# Substitutions in a minibinder against urease subunit gamma

Target, urease subunit gamma from Staphylococcus aureus: MHFTQREQDKLMIVVAAEVARRRKARGLKLNHPEALALISDELLEGARDGKTVAELMSYGRQILNKEDVMDGVEHMITDIEIEATFPDGTKLITVHHPIV

Starting minibinder, 84 residues: SAEDAFARALAPVAHTLYVKFGLDANDIAEVLADRIGRSPEQSQRYREVLREEIRKGRGKDARAFGELLTAFQSALRRWRRRHQ

Backbone model:
């Protein structure tokens, strides 16, 4: 059994996002990789669900607030830039200052 | 060897999340076990094995990990399809 590096990266995002969702549901604060993974996974899933780039750029700022993350994490994530698959093709999503 | 293939596949990813990204080993094990287990008893057994191997960064029982990895890949594919 063997995962390529690309497959390992995708697996890390999926697992980290699910860990983050469970921690958030328990009222625990997220570290930097957890917050990044959660927002990124929400954007990727939204794209597959058919949300527009404009909708996702707005939605990406509504997923986590600074109370959801450990102190300083909101400043460590200045931009999220992710290439996502939409029903009509691959497009770039950029979310500026996603944690407010 | 099969043990080496298993260790290269699942354990490094989970170990990287634990060591480099600071995710909690129990949380990682719960997520993985819940995705591959088909009953509470099976999920509990998988959680126990995964938790230990995540901390060590290698497999203790190659057959058990081979079964876990196969089930995990299937569950992950089903999970990703469901979230389309």
């Amino acid at each position: 059994m063997h995962f390529t590096q690309r497959e390992q990266d995708k697996l890390m995002i999926v697992v980290a996002a699910e860990v983050a969702r469970r921690r958030k549901a328990r009222g625990l604060k997220l570290n930097h990789p957890e917050a990044l993974a959660l927002i990124s996974d929400e954007l990727l899933e939204g794209a597959r669900d058919g949300k527009t780039v404009a909708e996702l750029m707005s939605y990406g700022r509504q997923i986590l607030n600074k109370e959801d993350v450990m102190d300083g994490v909101e400043h460590m994530i200045t931009d999220i830039e992710i290439e996502a698959t939409f029903p009509d093709g691959t497009k770039l999503i950029t979310v500026h200052h996603p944690i407010v | 060897s099969a043990e080496d293939a298993f260790a290269r596949a699942l354990a490094p990813v989970a170990h990287t999340l634990y060591v480099k990204f600071g995710l909690d080993a129990n949380d990682i094990a719960e997520v993985l076990a819940d995705r591959i287990g088909r009953s509470p008893e099976q999920s509990q057994r998988y959680r126990e094995v995964l938790r230990e191997e995540i901390r060590k960064g290698r497999g203790k029982d190659a057959r058990a990990f081979g079964e876990l990895l196969t089930a995990f890949q299937s569950a992950l594919r089903r999970w990703r399809r469901r979230h389309q």

The site centered on a target helix bearing nonpolar L11, M12, V15, A16 and V19, with charged E18, R22, R23 and R26 toward one end. Binder helix 1 lay along the nonpolar stretch and reached target F3, helix 2 faced the charges, and helix 4 touched target M1, L11, V14 and E45. All structures and binding effects were computed, not measured, and could be mistaken.

Each mutant was made from and compared with the incumbent, the best binder so far.

## Helix 1 and the periphery

The first mutant changed A to S at position 5, where alanine grazed target M1. With this substitution, binding was predicted to be poorer. The complex could not be modelled reliably, leaving the cause unclear.

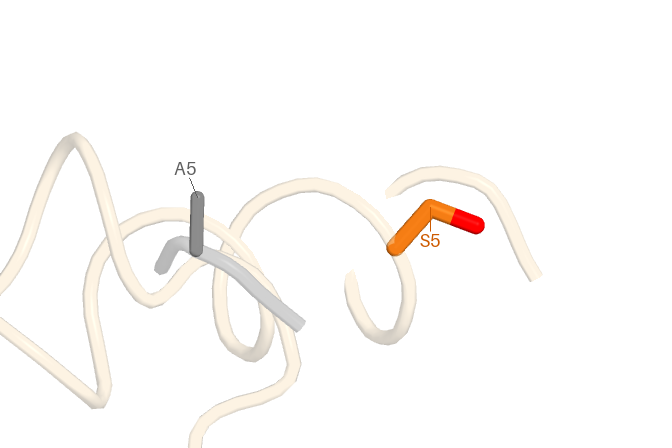
A to S at position 5, old binder overlaid on the new pose, with the old side chain gray, the new orange, and target residues (blue elsewhere) too distant to draw. The close-ups each come from a single predicted structure, whose polar contacts are dashed; only those that persist from model to model count as bonds in the text.

Next came P to N at position 12, a helix 1 residue without steady target contact. What this produced was much tighter predicted binding, and the mutant became the incumbent. Asparagine made no lasting contact either, but the binder shifted: its A2 met target M1, A9 met target Q8, and E30 paired with target R22. Proline lacks the backbone NH that a helix needs for hydrogen bonding, so its removal may have let helix 1 settle better.

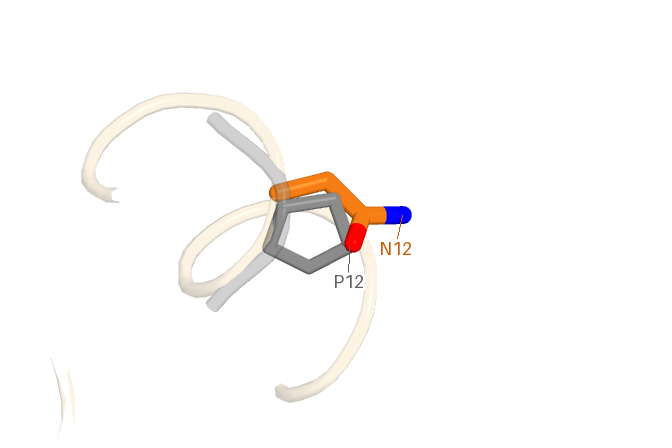
P to N at position 12, with no target residue near enough to draw.

R to Q at position 51 altered a helix 3 residue outside the interface. Against the target, this mutant showed essentially no change in predicted affinity and was dropped. The pose moved, but glutamine also stayed clear of the target.

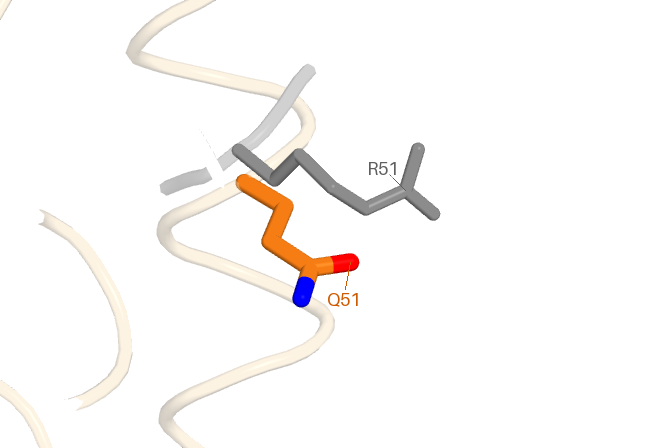
R to Q at position 51, with no target residue nearby.

## The first loop and helix 4

One mutant combined F to L at position 21 with W to Y at position 79. The phenylalanine had touched target M12 and P33 and made a backbone hydrogen bond to target N31; the tryptophan had covered target K10, L11 and V14. The predicted change in binding was a decrease. Leucine lost target M12, while tyrosine hydrogen-bonded to the backbone of target E7 and L11 but stopped packing against the latter. Smaller side chains may have buried less surface, though neither was tested alone.

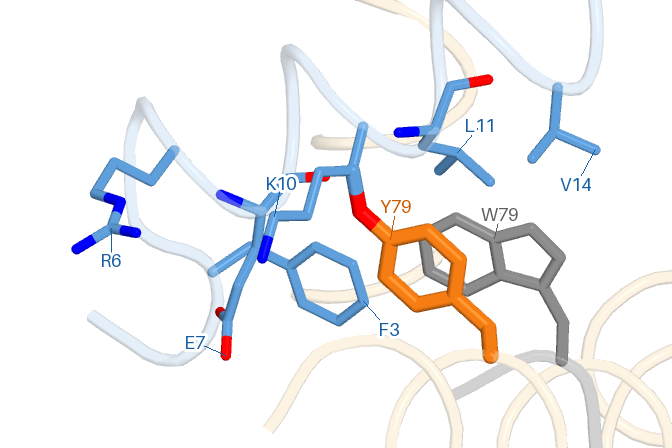
W to Y at position 79, beside target E7, K10, L11 and V14.

L to Q at position 23 replaced a loop residue resting on target A16, V19 and E34. As a result, predicted affinity was lost. Glutamine kept those neighbors and added hydrogen bonds, but binder D27 and E30 lost salt bridges to target R23 and R22, respectively. The new bonds probably did not repay those losses and the cost of burying an amide.

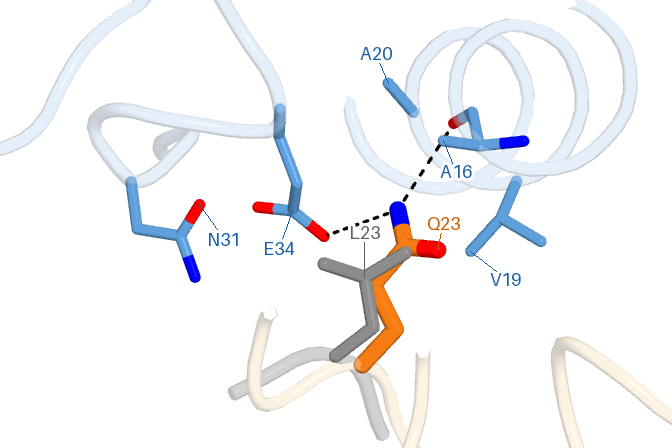
L to Q at position 23, beside target A16, V19 and E34.

## Helix 2 and the amino termini

Three substitutions came together: A to S at position 5, L to T at position 32 and R to M at position 35. The alanine had no steady partner, the leucine lay against target V15, and the arginine brushed target V14. With all three, binding was expected to be comparable, so the incumbent stayed. Serine hydrogen-bonded to the backbone of target F3, and methionine reached target V15 as threonine largely withdrew from it. Gains and losses may have cancelled.

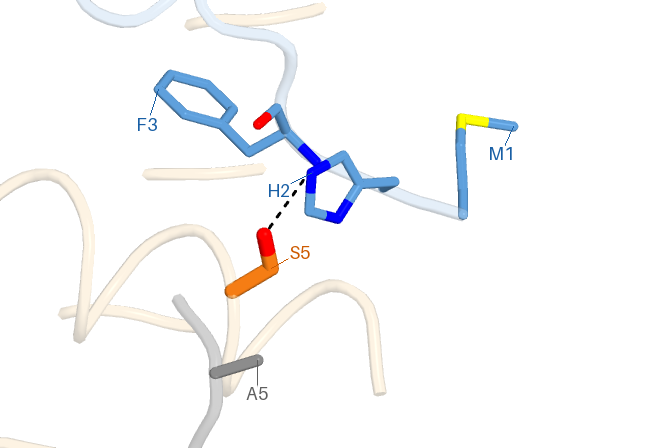
A to S at position 5, beside target M1, H2 and F3.

V to Y at position 31 enlarged a residue seated among target E18, V19 and R22. What it produced was roughly unaltered predicted binding, and it was not kept. The ring also reached target V15, but binder D27 left target V19 amid other rearrangements, perhaps offsetting the gain.

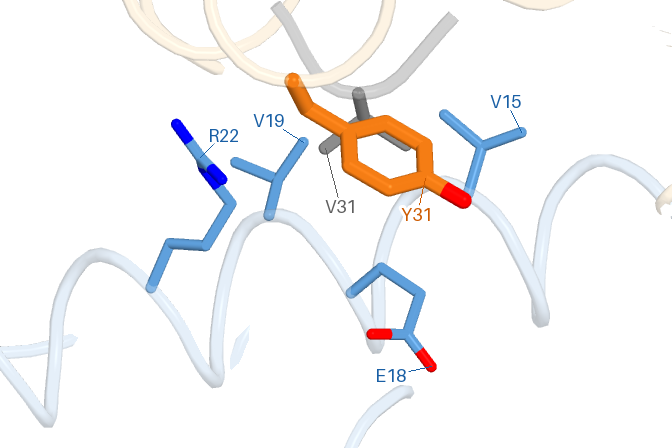
V to Y at position 31, beside target V15, E18, V19 and R22.

A to S at position 5 and R to M at position 35 returned, now with R to E at loop position 38. Of the old residues, only binder R35 even grazed the target, at V14. This mutant showed a gain in predicted affinity and became the incumbent. Serine touched target H2 and F3 and bonded to the latter's backbone, methionine met target L11, and binder V13 and V31 reached target V15. Better nonpolar coverage may have helped, but no single substitution could be credited.

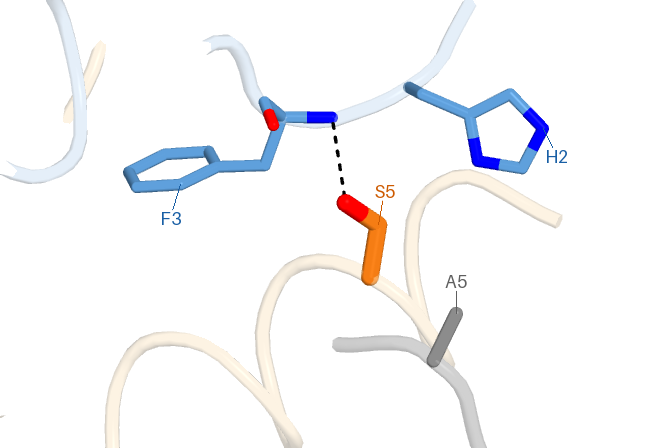
A to S at position 5, beside target H2 and F3.

A to Y at position 2 replaced a residue that scarcely reached target M1. The computed change in binding was negligible, and alanine stayed. Tyrosine lay against target M1, H2 and F3 and hydrogen-bonded to target E7. Contacts between chain ends, which are often mobile, may have been worth little.

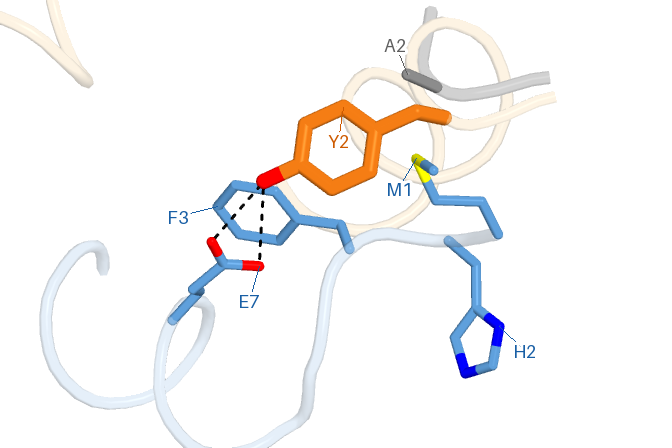
A to Y at position 2, beside target M1, H2, F3 and E7.

E to I at position 3 removed a helix 1 charge with no stable target partner. As a result, a little predicted affinity was gained, and the mutant became the incumbent. Isoleucine found no partner either. In the shifted pose, binder M35 met target V15 and E18, and binder F65 met target Q8, while binder S5 lost its contacts. Any benefit seemed indirect.

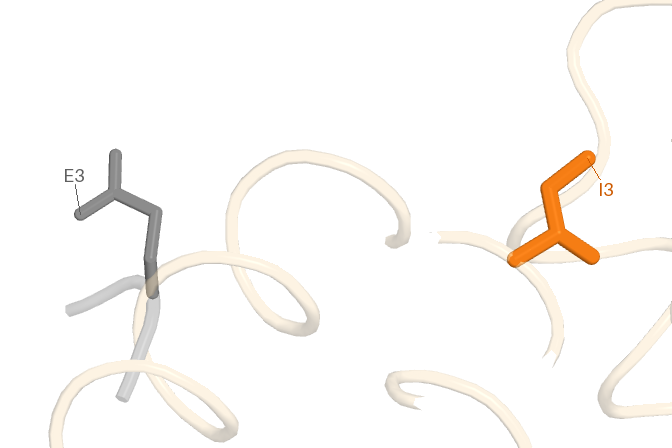
E to I at position 3, old binder overlaid on the new pose, with no target residue nearby.

E to H at position 30 was paired with V to M at position 31. The glutamate had skimmed target R22, and the valine had contacted target E18, V19 and R22. With both made, binding was predicted to be far poorer. Histidine still only skimmed target R22, and the new methionine added target V15, but binder M35 lost target V15 and E18. Tyrosine had been tolerated at position 31 earlier, so bulk alone was an unconvincing explanation; losing an acid near the target's arginines may have contributed.

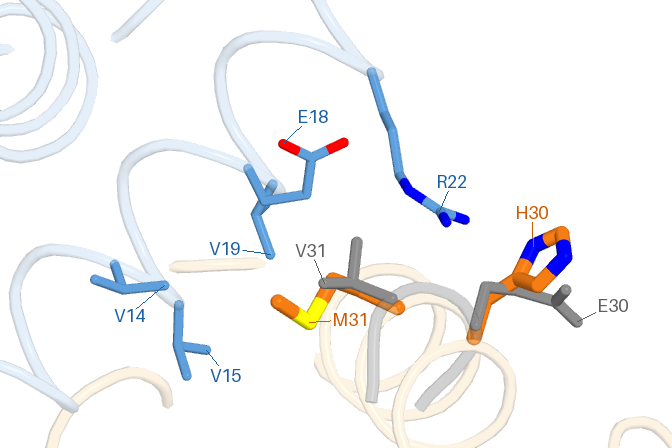
V to M at position 31 and E to H at position 30, beside target V15, E18, V19 and R22.

## Helices 3 and 4

In helix 4, F to Y at position 65 accompanied W to K at position 79. The old rings had touched target Q8 and E18, respectively. What the pair produced was tighter predicted binding and a new incumbent. Neither new residue held a target contact, and binder L69 and F72 released target F3 and L11. Binder F6 took over both, with binder A9 also meeting target F3. A more polar helix 4 may have ceded this patch to helix 1.

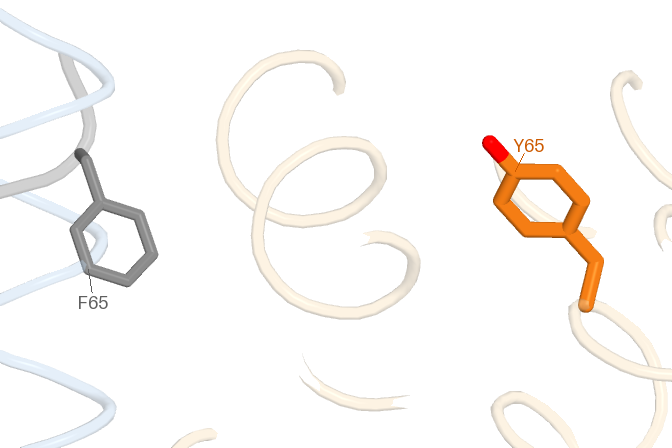
F to Y at position 65, old binder overlaid on the new pose, with no target residue nearby.

R to I at position 47 changed another helix 3 residue off the interface. Against the target, predicted affinity was about level, and the incumbent remained. Isoleucine likewise made no steady contact, which probably explained the result.

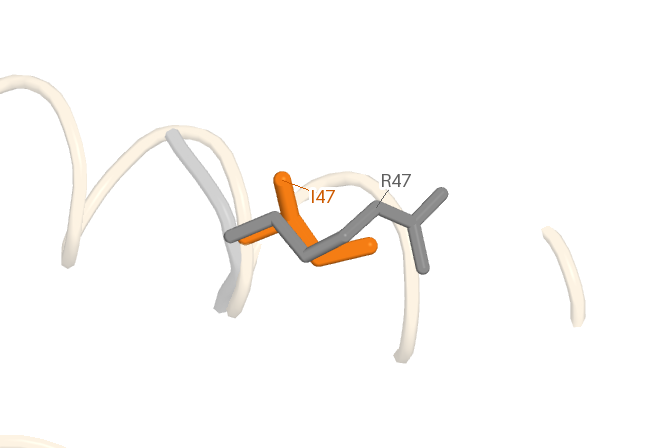
R to I at position 47, with no target residue nearby.

## Along the target helix

D to Q at position 27 came with L to V at position 32. The aspartate had touched target V19 and formed salt bridges with target R23 and R26; the leucine had rested on target V15. The modelled change in binding was a decrease. Glutamine hydrogen-bonded to target R23 but could not pair charges, and the shorter valine hardly reached target V15. Either loss could have mattered.

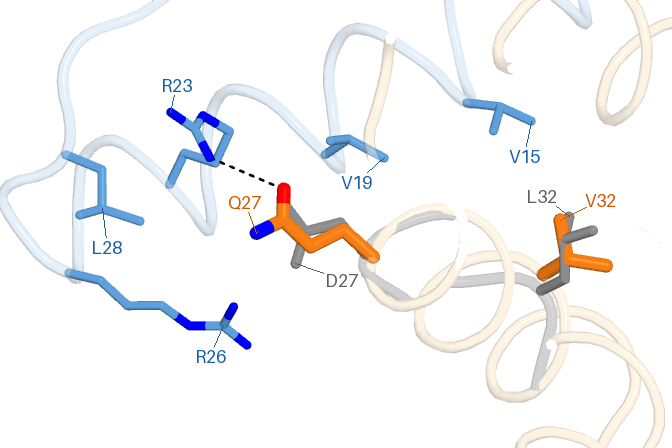
D to Q at position 27 and L to V at position 32, beside target V15, V19, R23 and R26.

L to Y at position 17 altered a helix 1 residue nestled among target M12, V15 and A16. As a result, much predicted affinity was lost. Tyrosine kept the first two contacts, but the pose moved and binder F6 and A9 came off target F3. The large, polar-tipped ring probably fitted this nonpolar site badly.

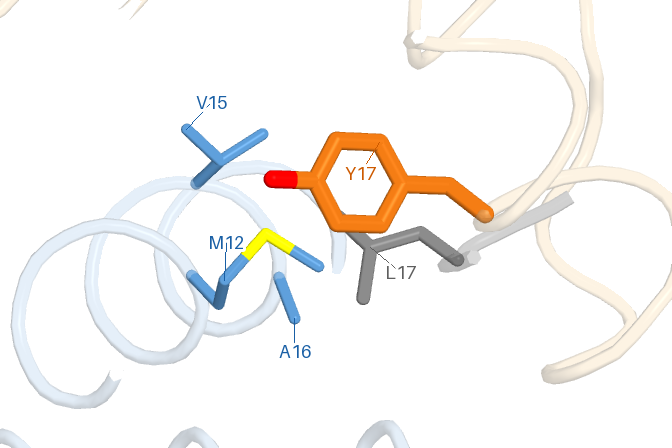
L to Y at position 17, beside target M12, V15 and A16.

D to M at position 27 and L to W at position 32 again replaced the partners of target R23 and R26 and of target V15. With these made, binding was expected to be far poorer. Methionine touched target R22 without any salt bridge. Tryptophan reached target L11 and V15 and bonded to the former's backbone, while binder F6 and L10 lost target L11. Lost charge pairing and crowding of helix 1 were both plausible causes.

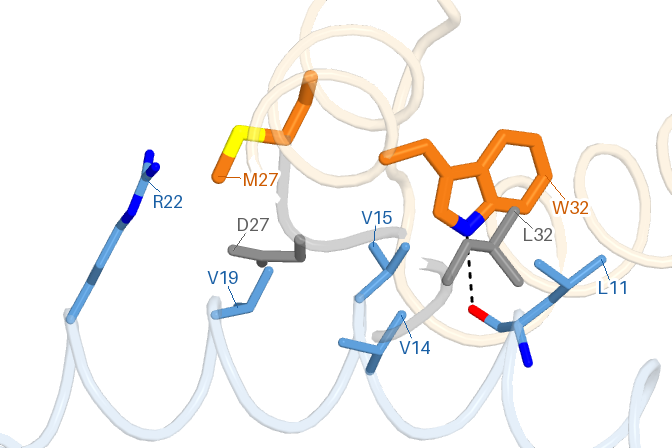
D to M at position 27 and L to W at position 32, old binder overlaid on the new pose, beside target L11, V15, V19 and R22.

Another mutant combined F to I at position 21, L to R at position 23 and D to R at position 27. Between them, the old residues had engaged target M12, A16, V19, R23, R26, N31, P33 and E34. What this produced was much weaker predicted binding. Isoleucine touched target V19 and P33 but lost target M12 and N31, binder R23 held no contact, and binder R27 sat near target R26. Repulsion and lost packing probably added up, though their shares were unresolved.

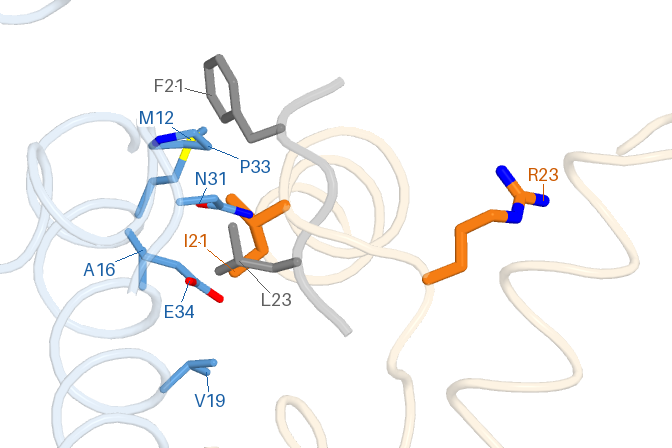
F to I at position 21 and L to R at position 23, beside target M12, A16, V19, N31, P33 and E34.

## The whole interface

The best design overall was the last incumbent: SAIDSFARALANVAHTLYVKFGLDANDIAEVLADMIGESPEQSQRYREVLREEIRKGRGKDARAYGELLTAFQSALRRKRRRHQ

It carried I3, S5, N12, M35, E38, Y65 and K79, and was predicted to bind far better than the start, with a confidently modelled interface.

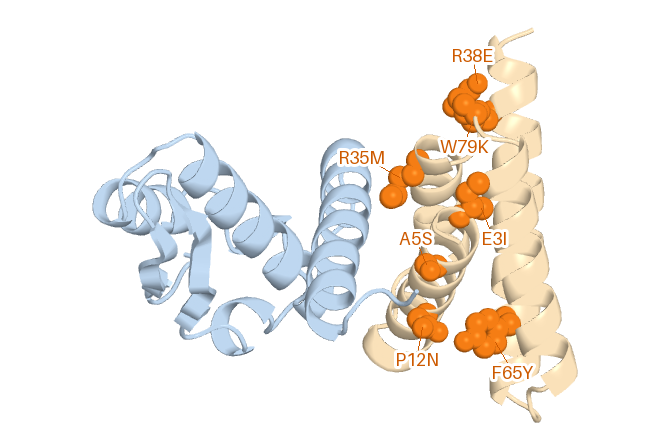
The final complex, target pale blue and binder pale orange, with side chains changed from the start as orange spheres.

The predictions favored a nonpolar helix 1 face, with binder F6, A9, L10, V13 and L17 covering target F3, L11, M12, V15 and A16, and no proline at position 12. Around the loop, they favored aromatic F21 against target M12 and P33, and aliphatic L23 against target A16 and V19. On helix 2, nonpolar V31, L32 and M35 surrounded target V15, while acidic D27 paired with target R23 and R26, and D34, never varied, with target R22.

The predictions disfavored tyrosine at binder position 17, polar residues at 23, and every combination that removed the acid at 27 or the ring at 21. Extra contacts alone promised little, and several retained substitutions made no steady contact, apparently acting through how the helices sat on the target.